Target, VRR-NUC domain-containing protein: MERERDIEKYLKAQVEEMGGLFMKFVSPGNDGVPDRIAIMPGGHVWFVELKTSKGRTTAIQEWQIEQLKKRDVPAIVVKGMIGARVFIETLRDEQDGLL

Starting antibody Fv, with heavy (HC) and light (LC) chains each numbered sequentially: VH: EVQLVESGGGLVQPGRSLRLSCTASGFTFSKYAMSWVRQAPGKGLEWVAEIRKRRRRYHTEYAESVKGRFTISRDDSKSIVYLQMNSLRTEDTALYYCTRDMIYAADDYILNDNDDLVWGKGTTVTVSS VL: DIQMTQSPSSVSASVGDRVTITCRASQSVVHFLNWYQQKPGKAPKLLIYAAENLASGVPSRFSGSGSGTDFTLTISSLQPEDFASYFCQQFHSAPYTFGGGTKVEME

This is the structural model for those sequences.
């Protein structure tokens, strides 16, 4: 069964393999902020909201992600293991200068 | 409707070359990675090669059994993926399928889980003396 | 390379039977495993992606489960159109290897 903790474990392992940090993010008083942050070599920072394949974002989560995007801060919803795989491929390509 | 149509198969002698083509339609070809998978007569499936999209600099991967002999390439303007097969061996005899891969990067970080992997109809390559 | 061991190689079954097919990976593929159906003379068709997700248009009698090294495809009540060969494939790392296949045939 696909669980959010399994997706997180995969992401953390892959980010760390690439020399990055995968951390929880908490902003008290600000409901719906993305719950993870990925910090990659070269100063690339991503805010990440984790969901299972069947998980849904709330309106407040979508609003928070949009606020980050409006300020040119990368923010993404990672849904399921496929979403996690695509995100990791994107990070790897960015690190390799393919983006 | 999504379609992948392979062509260029045939009978060739060992040591010779053959070029397969896969013509795609019904989707935005340039946004997807493409692969070749083969199936020897009466046997299982074997992944052969993958080519990524232009945003990924057309990065390629190969099965060890074909590395150095086969080259995957693509022409986004024609929506065609190619497989150049050099130094063919009898064990390369198979039905060769073109596939559209599920994994792609969202340009705006939106991930879509309903873009299913698609197989073409296949083209037969027979390597025999 | 990650080896995929699929069992059984064939099964004889009747309409209405519950059919279970397994795949074992030589090392963890996390959840990156697909299941395909292939009928004679046809290209494979995706049934299940990433271990447990039904592909578009696939009937709910098909289900996938497992993670890591052990994976299962289940057909809860076999229908006449389900007599076919079934393959697993891992997408964890290249080369993206397939299982040897399971032929489901009429008893």
């Amino acid at each position: 069964m696909e669980r959010e903790r399994d997706i997180e474990k995969y992401l953390k392992a892959q980010v760390e393999e690439m020399g990055g940090l995968f951390m929880k993010f908490v902003s008290p008083g600000n409901d719906g902020v993305p719950d993870r942050i990925a910090i990659m070599p070269g100063g690339h920072v991503w805010f990440v909201e984790l969901k299972t394949s069947k998980g849904r974002t709330t309106a407040i989560q979508e609003w928070q992600i949009e606020q980050l995007k409006k300020r040119d801060v990368p923010a993404i919803v990672v849904k399921g293991m496929i979403g996690a795989r695509v995100f990791i491929e994107t990070l790897r390509d960015e690190q390799d200068g393919l983006l | 409707e999504v379609q992948l149509v392979e062509s260029g198969g045939g009978l060739v002698q060992p040591g010779r070359s053959l070029r397969l083509s896969c013509t795609a339609s019904g989707f935005t070809f340039s946004k997807y990675a493409m692969s070749w998978v083969r199936q020897a007569p009466g046997k299982g499936l074997e992944w052969v090669a993958e080519i990524r999209k232009r945003r990924r600099r057309y990065h390629t991967e190969y099965a060890e059994s074909v590395k150095g002999r086969f080259t995957i390439s693509r022409d986004d303007s024609k929506s065609i993926v190619y497989l150049q097969m050099n130094s063919l061996r009898t064990e390369d005899t198979a039905l060769y399928y073109c596939t559209r891969d599920m994994i792609y990067a969202a340009d705006d970080y939106i991930l879509n889980d309903n873009d299913d992997l698609v197989w073409g109809k296949g083209t037969t390559v027979t390597v025999s003396s | 390379d990650i080896q995929m061991t699929q069992s059984p190689s064939s099964v004889s079954a009747s309409v209405g039977d519950r059919v279970t097919i397994t795949c074992r990976a030589s090392q963890s593929v996390v959840h990156f495993l697909n299941w395909y159906q292939q009928k004679p003379g046809k290209a494979p068709k995706l049934l299940i992606y990433a271990a447990e997700n039904l592909a578009s248009g696939v009937p709910s009698r098909f289900s996938g489960s497992g993670s890591g090294t052990d994976f299962t495809l289940t057909i809860s009540s076999l229908q006449p159109e389900d007599f076919a060969s079934y393959f697993c494939q891992q997408f964890h790392s290249a080369p993206y290897t397939f299982g040897g296949g399971t032929k489901v045939e009429m008893e």

Every structure and binding effect described here was predicted by computation rather than measured.

The first candidate carried LC p.Val30Leu/p.Glu52His. LC Val30 had grazed target Tyr10 and Met81, while LC Glu52 lay against target Met1 and the like-charged Glu2, hydrogen-bonding to the latter's backbone. For predicted binding, the pair was neutral, and the starting design remained the parent. The leucine rested on target Tyr10 and the histidine on Met1. Any relief of repulsion may have been offset by the lost hydrogen bond.

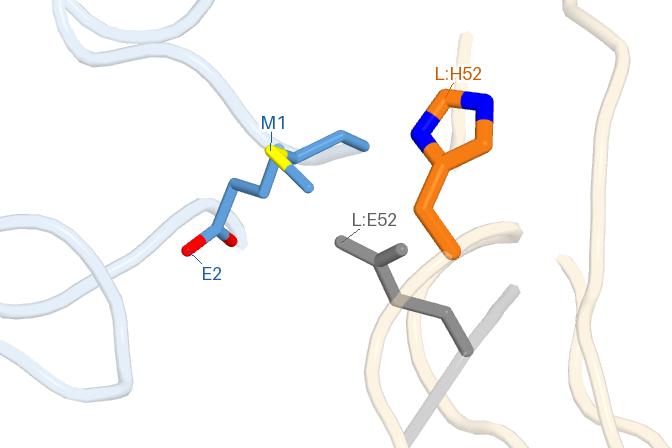
LC p.Glu52His beside target Met1 and Glu2, with the old side chain gray, the new one orange and target residues blue. Throughout, dashed lines are the polar contacts of just the one model drawn; the text follows the consensus of the predictions, so the two can differ.

Next came HC p.Tyr109Phe/p.Asp113Gly. The tyrosine had leaned on target Ile76, and the aspartate had no steady partner. Once these changes were introduced, the modelled interaction persisted essentially unaltered, so the parent stayed. HC Phe109 met target Ile65 and Lys69, and the loop made backbone hydrogen bonds to target Val77 and Lys79, apparently exchanging one arrangement for a comparable one.

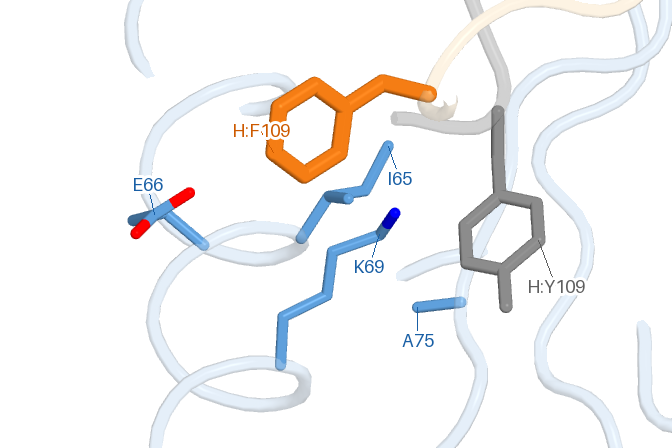
HC p.Tyr109Phe near target Ile65, Glu66, Lys69 and Ala75, with the old binder laid onto the new pose.

LC p.His31Ser/p.Glu52Ser replaced a histidine touching target Met81 and the glutamate beside target Met1 and Glu2. Following these changes, the complex showed improved predicted binding, and this candidate became the parent. LC Ser31 kept the Met81 contact, while LC Ser52 only brushed the target's N-terminus. Removing an acid beside another acid plausibly helped, but histidine had also removed that charge without a gain, so small size or the change at LC 31 may have mattered.

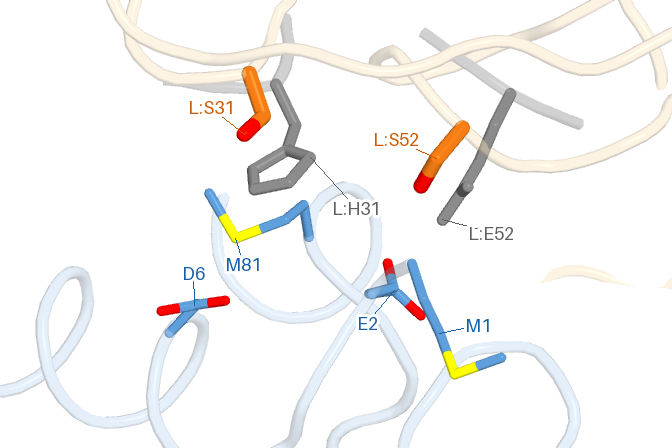
LC p.His31Ser/p.Glu52Ser with target Met1, Glu2, Asp6 and Met81.

HC p.Tyr109Gly/p.Ile110Thr trimmed two CDR-H3 side chains. In this parent, the tyrosine contacted target Ile76, Val86, Phe87 and Thr90, hydrogen-bonding to the last, and the isoleucine lay on target Val77 and Lys79. The prediction placed the candidate above the parent, and both changes were kept. Only light contacts remained at the two positions, while HC Arg57 gained one with target Leu98. Local packing did not explain the gain; perhaps a more flexible loop let the binder settle better.

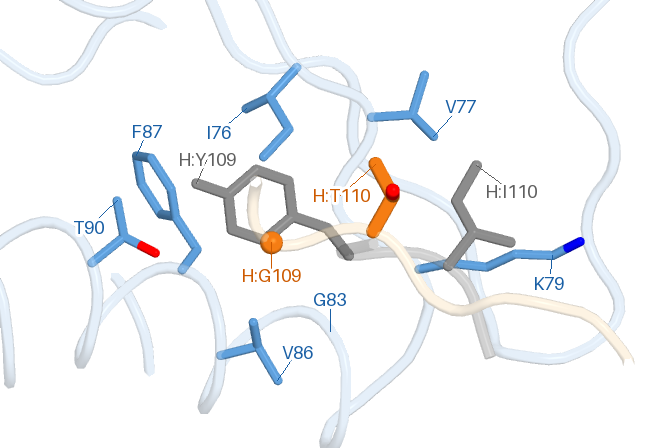
HC p.Tyr109Gly/p.Ile110Thr with target Ile76, Val77, Lys79, Val86, Phe87 and Thr90.

HC p.Asp108Val/LC p.Ala50Val altered an aspartate with no stable target contact and an alanine resting on target Ile82. The computed effect was unfavorable for binding, and neither change was kept. HC Val108 reached target Trp46, Ile76 and Thr90, and LC Val50 touched Met81 and Ile82, but LC Ser31 and LC Tyr49 lost their respective contacts with those two residues. The larger side chain at LC 50 may have displaced its neighbors.

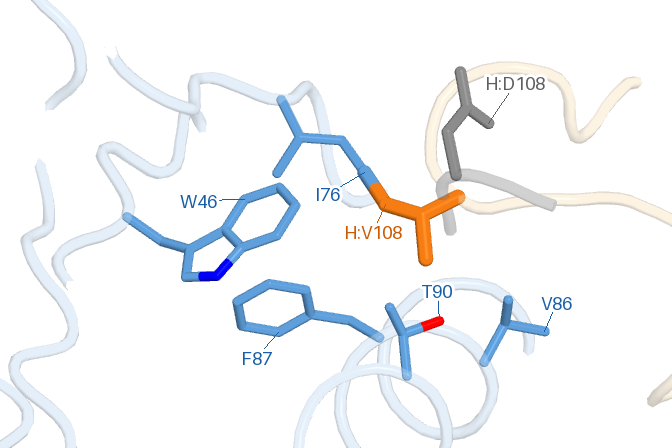
HC p.Asp108Val among target Trp46, Ile76, Val86, Phe87 and Thr90.

LC p.Phe32Gln/p.Phe91Glu made two aromatic positions polar. LC Phe32 had spanned target Tyr10, Met81 and Arg85, and LC Phe91 had touched target Ile82 while its backbone bonded to Arg85. Upon these changes, the complex was predicted to form far less readily, and the parent stood. No reliable pose emerged, so the loss of aromatic cover over a largely hydrophobic patch was only a likely explanation.

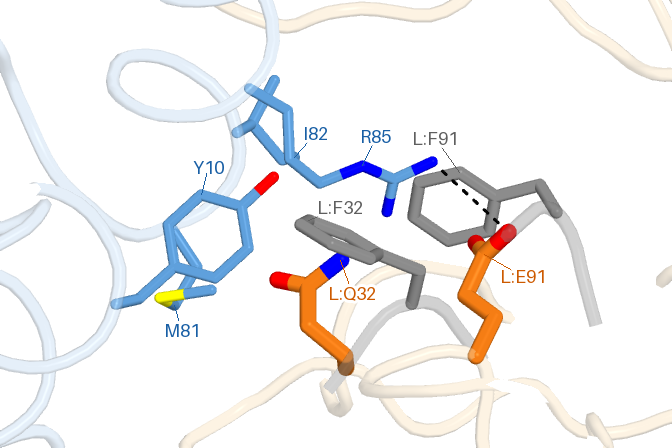
LC p.Phe32Gln/p.Phe91Glu with target Tyr10, Met81, Ile82 and Arg85.

HC p.Ala33Trp enlarged a CDR-H1 residue that had made no consistent contact. For predicted binding to the target, it was beneficial, and it was carried forward. The tryptophan lay against target Glu89 and the pose shifted, bringing HC Met102 and HC Ile103 onto target Ile82 and HC Tyr104 onto Val86. CDR-H2 gave up contacts with target Leu98 and Leu99. This lone change earned the credit, probably by filling a gap and reseating CDR-H3 along the helix.

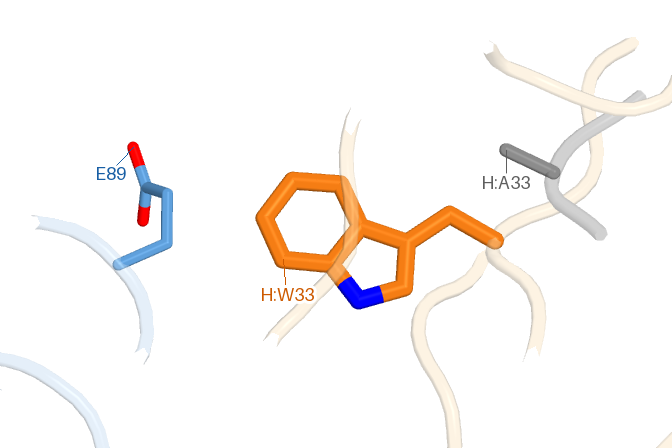
HC p.Ala33Trp beside target Glu89.

In HC p.Ala106Glu/LC p.Phe32Thr, the outgoing alanine had bonded through its backbone to target Thr90, and the phenylalanine had covered target Tyr10, Met81 and Arg85. Once the pair was introduced, the modelled interaction weakened greatly, and the candidate was dropped. The binder could not be placed with confidence. A second such result on removing the LC 32 ring suggested that it mattered, although neither candidate isolated it.

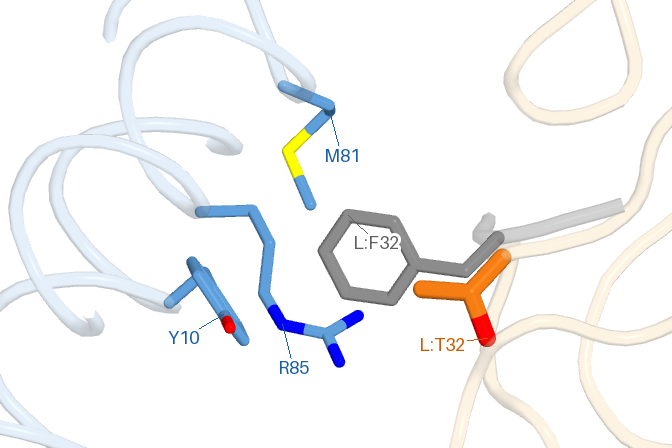
LC p.Phe32Thr near target Tyr10, Met81 and Arg85, with the variant laid onto the earlier design's pose.

LC p.Phe32Tyr/p.His92Asn added a hydroxyl to that same ring and replaced a CDR-L3 histidine whose backbone bonded to target Arg85. Following these changes, the complex showed improved computed binding, giving a new parent. LC Tyr32 kept the ring's contacts and added a hydrogen bond to the backbone of target Met81. LC Asn92 held target Arg85 through both backbone and side chain, though LC Phe91 lost its bond there. Farther away, HC Arg56 gained a salt bridge to target Asp93, and HC Arg55 met Leu98 and Leu99. Adding polar bonds while preserving packing probably helped, with the credit undivided between the changes.

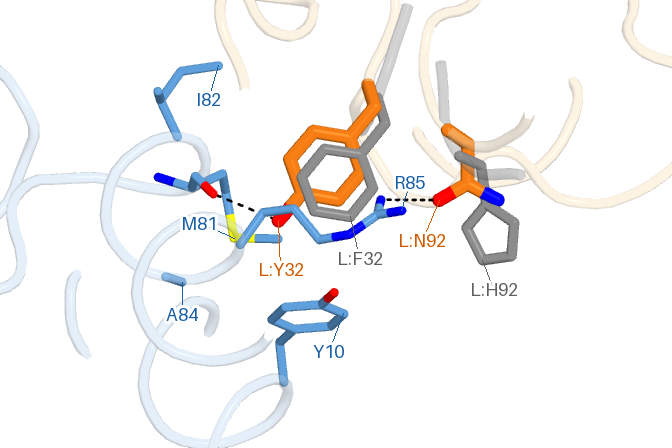
LC p.Phe32Tyr/p.His92Asn with target Tyr10, Met81, Ile82, Ala84 and Arg85.

HC p.Tyr104Gly/p.Gly109Glu removed a ring from target Val86 and put an acid where glycine had skimmed target Lys69, Ala75 and Ile76. The prediction put it far below the parent, which was retained. HC Gly104 had no lasting contact, HC Glu109 formed no salt bridge with nearby Lys69, and HC Arg55 lost its bridge to target Asp93. Hydrophobic packing seemed to have been surrendered for little in return.

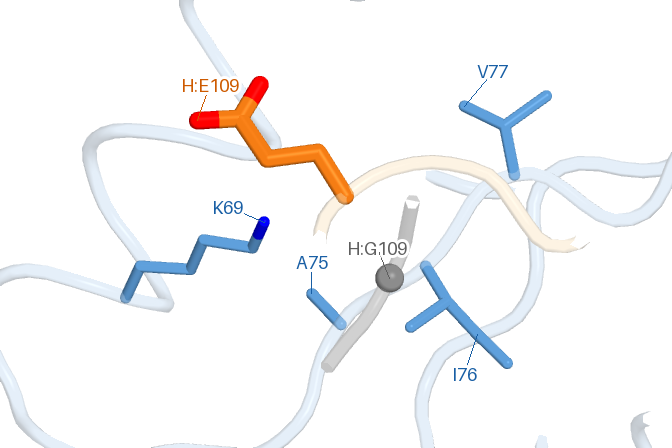
HC p.Gly109Glu near target Lys69, Ala75, Ile76 and Val77.

HC p.Gly109Leu/LC p.Asn53Val changed the same glycine along with an asparagine hydrogen-bonded to target Glu2 and Ser53. The expected effect on binding was unfavorable, and the parent stayed. The leucine reached target Trp46 and made a backbone bond to Lys69, while the valine sat against target Glu2, Ser53 and Lys54. Valine's side chain cannot hydrogen-bond, which could explain the loss, as could reduced flexibility at HC 109.

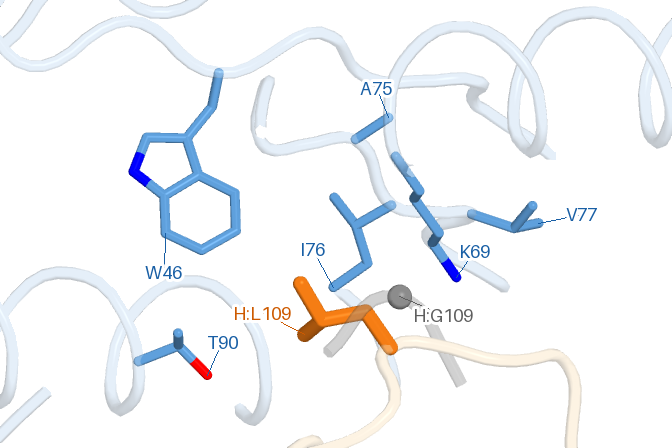
HC p.Gly109Leu with target Trp46, Lys69, Ile76 and Thr90.

HC p.Ala106Asn/LC p.Asn92Ser replaced the residues hydrogen-bonded to target Thr90 and Arg85, respectively. Upon these changes, the modelled complex formed much less readily, and both were discarded. HC Asn106 merely grazed target Val86 and LC Ser92 scarcely reached Arg85, while CDR-H2 lost salt bridges to target Asp93 and Asp96. Losing polar anchors along the helix probably outweighed a new bridge between HC Arg52 and target Glu89.

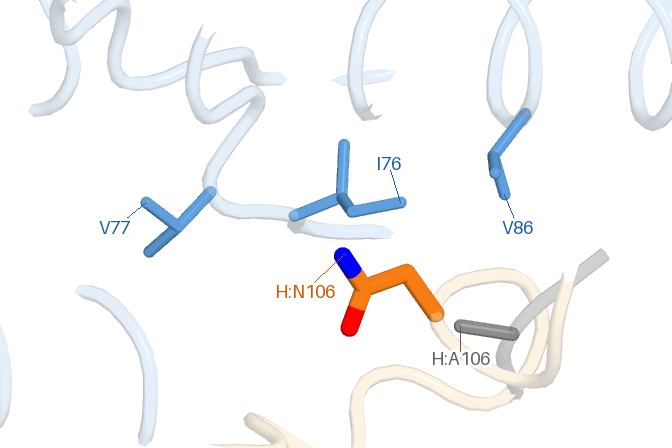
HC p.Ala106Asn near target Ile76, Val77 and Val86, with the old binder laid onto the new pose.

HC p.Tyr104Ile/p.Ala106Tyr exchanged the tyrosine on target Val86 and the alanine bonded to target Thr90. For predicted binding, this was strongly detrimental, and the parent was kept. HC Ile104 hardly touched Val86, and HC Tyr106 lay on Val86 and Thr90 without the backbone bond. The HC Arg55 bridge to target Asp93 also disappeared, suggesting that moving the bulk along the loop disturbed its seating.

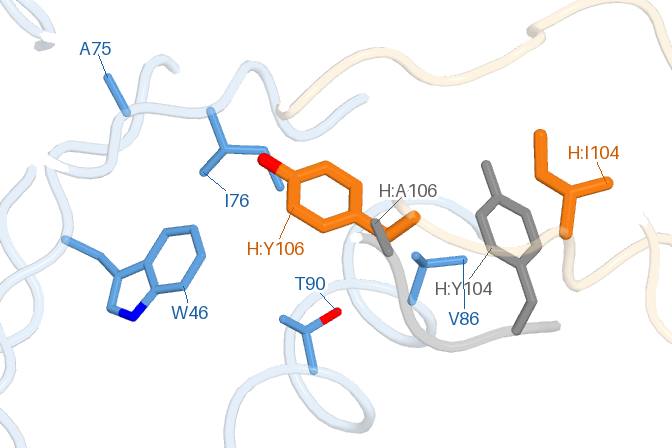
HC p.Tyr104Ile/p.Ala106Tyr with target Trp46, Ala75, Ile76, Val86 and Thr90.

HC p.Ala105Tyr/LC p.Asn92Asp changed an alanine lying against target Glu89 and the asparagine holding target Arg85. With both introduced, the computed interaction weakened sharply, and neither was adopted. The tyrosine met target Thr90 and Asp93, and HC Arg56 lost its bridge to Asp93. Despite its complementary charge, LC Asp92 kept only the backbone bond to Arg85. Either change could have been responsible.

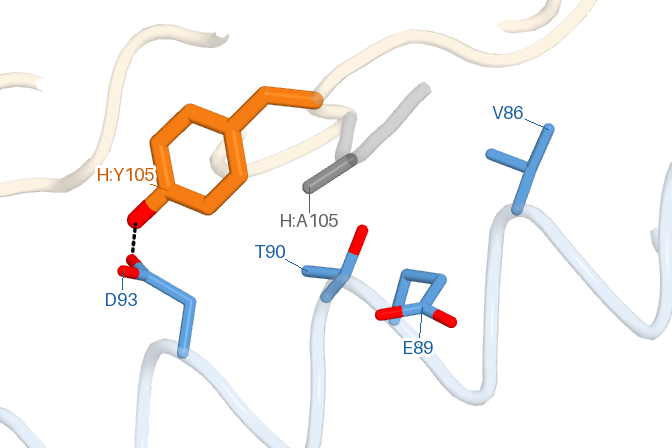
HC p.Ala105Tyr with target Val86, Glu89, Thr90 and Asp93.

HC p.Ala105Tyr then appeared alone, again replacing the alanine on target Glu89. Following this change, the complex showed severely impaired predicted binding, leaving the parent in place. The ring extended to target Asp93 and Leu99, and both HC Arg55 and HC Arg56 lost their Asp93 bridges. New bridges from HC Arg52 and HC Arg54 evidently did not compensate. Tyrosine thus sufficed for a large loss, probably through crowding, and the effect of LC Asp92 remained unresolved.

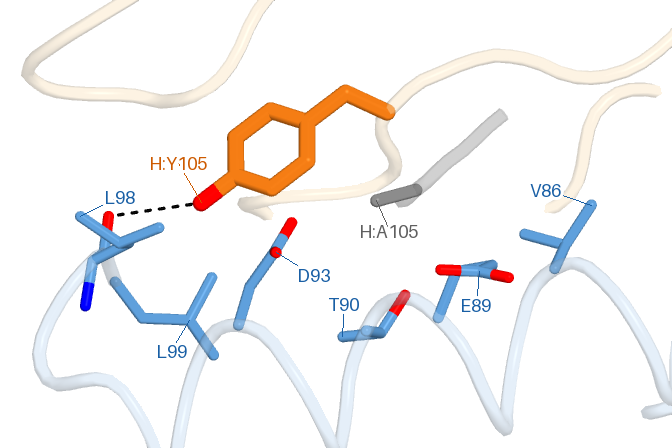
HC p.Ala105Tyr with target Glu89, Asp93, Leu98 and Leu99.

HC p.Arg56Lys/p.Leu111Val replaced an arginine that bridged to target Asp93 and Asp96 and touched Leu98, plus a leucine in glancing contact with target Val77, Lys79, Gly83 and Val86. The calculation ranked it below the parent, and it was set aside. HC Val111 settled on target Ile76, but HC Lys56 found no stable partner. Positive charge alone seemed insufficient without arginine's reach and broad guanidinium group.

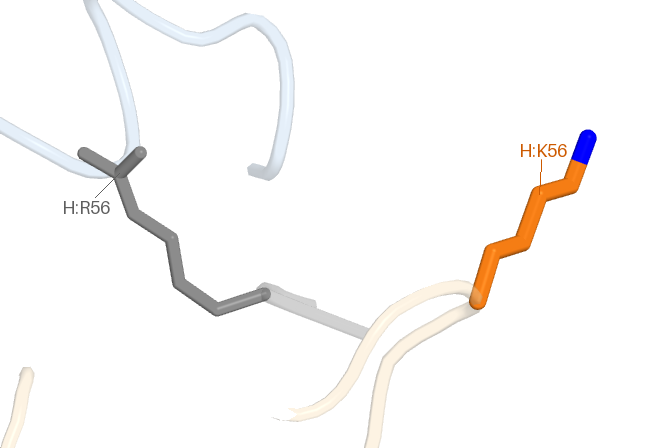
HC p.Arg56Lys with the old binder laid onto the new pose and no target residue close enough to draw.

HC p.Leu111Val by itself shortened that loosely engaged leucine. Its predicted effect was neutral for binding, and the parent was unchanged. The valine again lay on target Ile76. Tolerance here pointed to the lysine as the cause of the preceding loss.

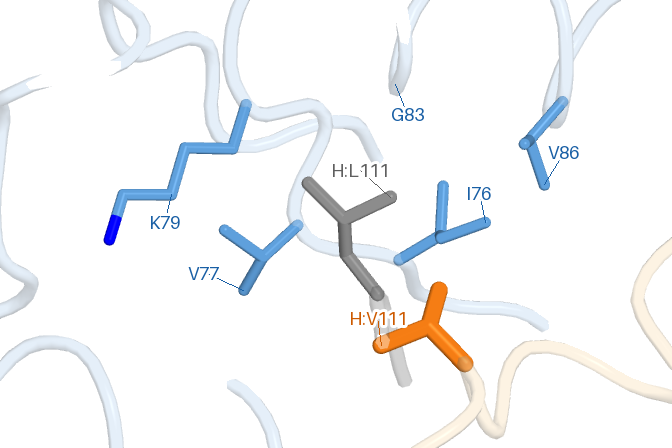
HC p.Leu111Val among target Ile76, Val77, Lys79, Gly83 and Val86.

HC p.Ala105Leu/LC p.Asn92Glu again changed the alanine on target Glu89 and the asparagine bonded to target Arg85. Upon these changes, the complex was expected to form far less readily, and they were not kept. The leucine contacted target Val86, and the glutamate retained only the backbone bond to Arg85. HC Trp33 left target Glu89, and HC Arg55 lost Asp93 and Leu98. This fitted crowding at HC 105, although the LC change may have contributed.

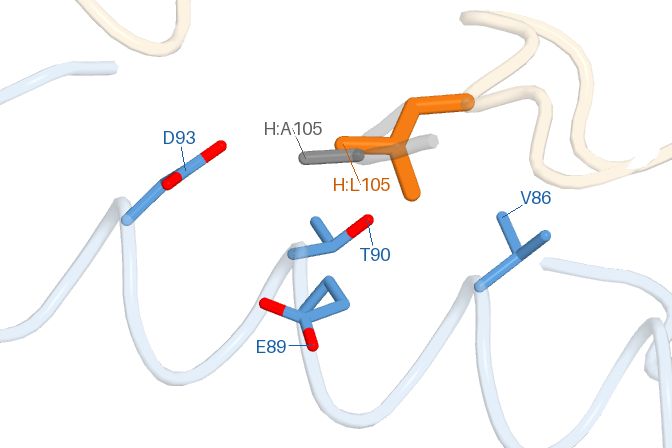
HC p.Ala105Leu with target Val86, Glu89, Thr90 and Asp93.

The best design in the series combined HC p.Ala33Trp/p.Tyr109Gly/p.Ile110Thr with LC p.His31Ser/p.Phe32Tyr/p.Glu52Ser/p.His92Asn. It ranked far above the start in predicted binding, with a confidently modelled interface.

Final design: VH: EVQLVESGGGLVQPGRSLRLSCTASGFTFSKYWMSWVRQAPGKGLEWVAEIRKRRRRYHTEYAESVKGRFTISRDDSKSIVYLQMNSLRTEDTALYYCTRDMIYAADDGTLNDNDDLVWGKGTTVTVSS VL: DIQMTQSPSSVSASVGDRVTITCRASQSVVSYLNWYQQKPGKAPKLLIYAASNLASGVPSRFSGSGSGTDFTLTISSLQPEDFASYFCQQFNSAPYTFGGGTKVEME

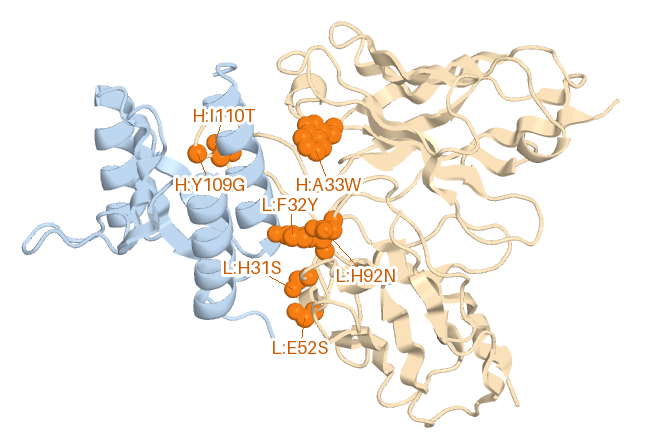
The whole final complex, with the target pale blue, the binder pale orange and side chains that differ from the start as orange spheres.

Overall, the predictions favored a binder that followed the target helix from Met81 to Asp96. At the Met81 end, they favored an aromatic ring at LC 32 over target Tyr10, Met81 and Arg85, best as tyrosine paired with asparagine at LC 92. Hydrophobic residues surrounded target Ile82 (LC Tyr49, Ala50 and Phe91, and HC Met102 and Ile103), while the favored designs had small serines at LC 31 and 52 and a hydrogen-bonding asparagine at LC 53. In the middle, the preferred residues were HC Trp33 and a small HC Ala105 against target Glu89, HC Tyr104 on Val86, and HC Ala106 with its backbone bonded to Thr90. At the acidic end, HC Arg55 paired with target Asp93, and HC Arg56 with both Asp93 and Asp96. Glycine and threonine were favored together at HC 109 and 110, and HC 111 accepted leucine or valine.

The predictions argued most directly against bulk at HC 105 and lysine at HC 56. On the evidence of paired changes only, they also disfavored removing the rings at LC 32, LC 91 or HC 104, enlarging HC 106, or replacing LC Asn92 with serine or an acid. Extra hydrophobic contact from CDR-H3 brought no predicted benefit when it came with the loss of the arginine bridges to target Asp93.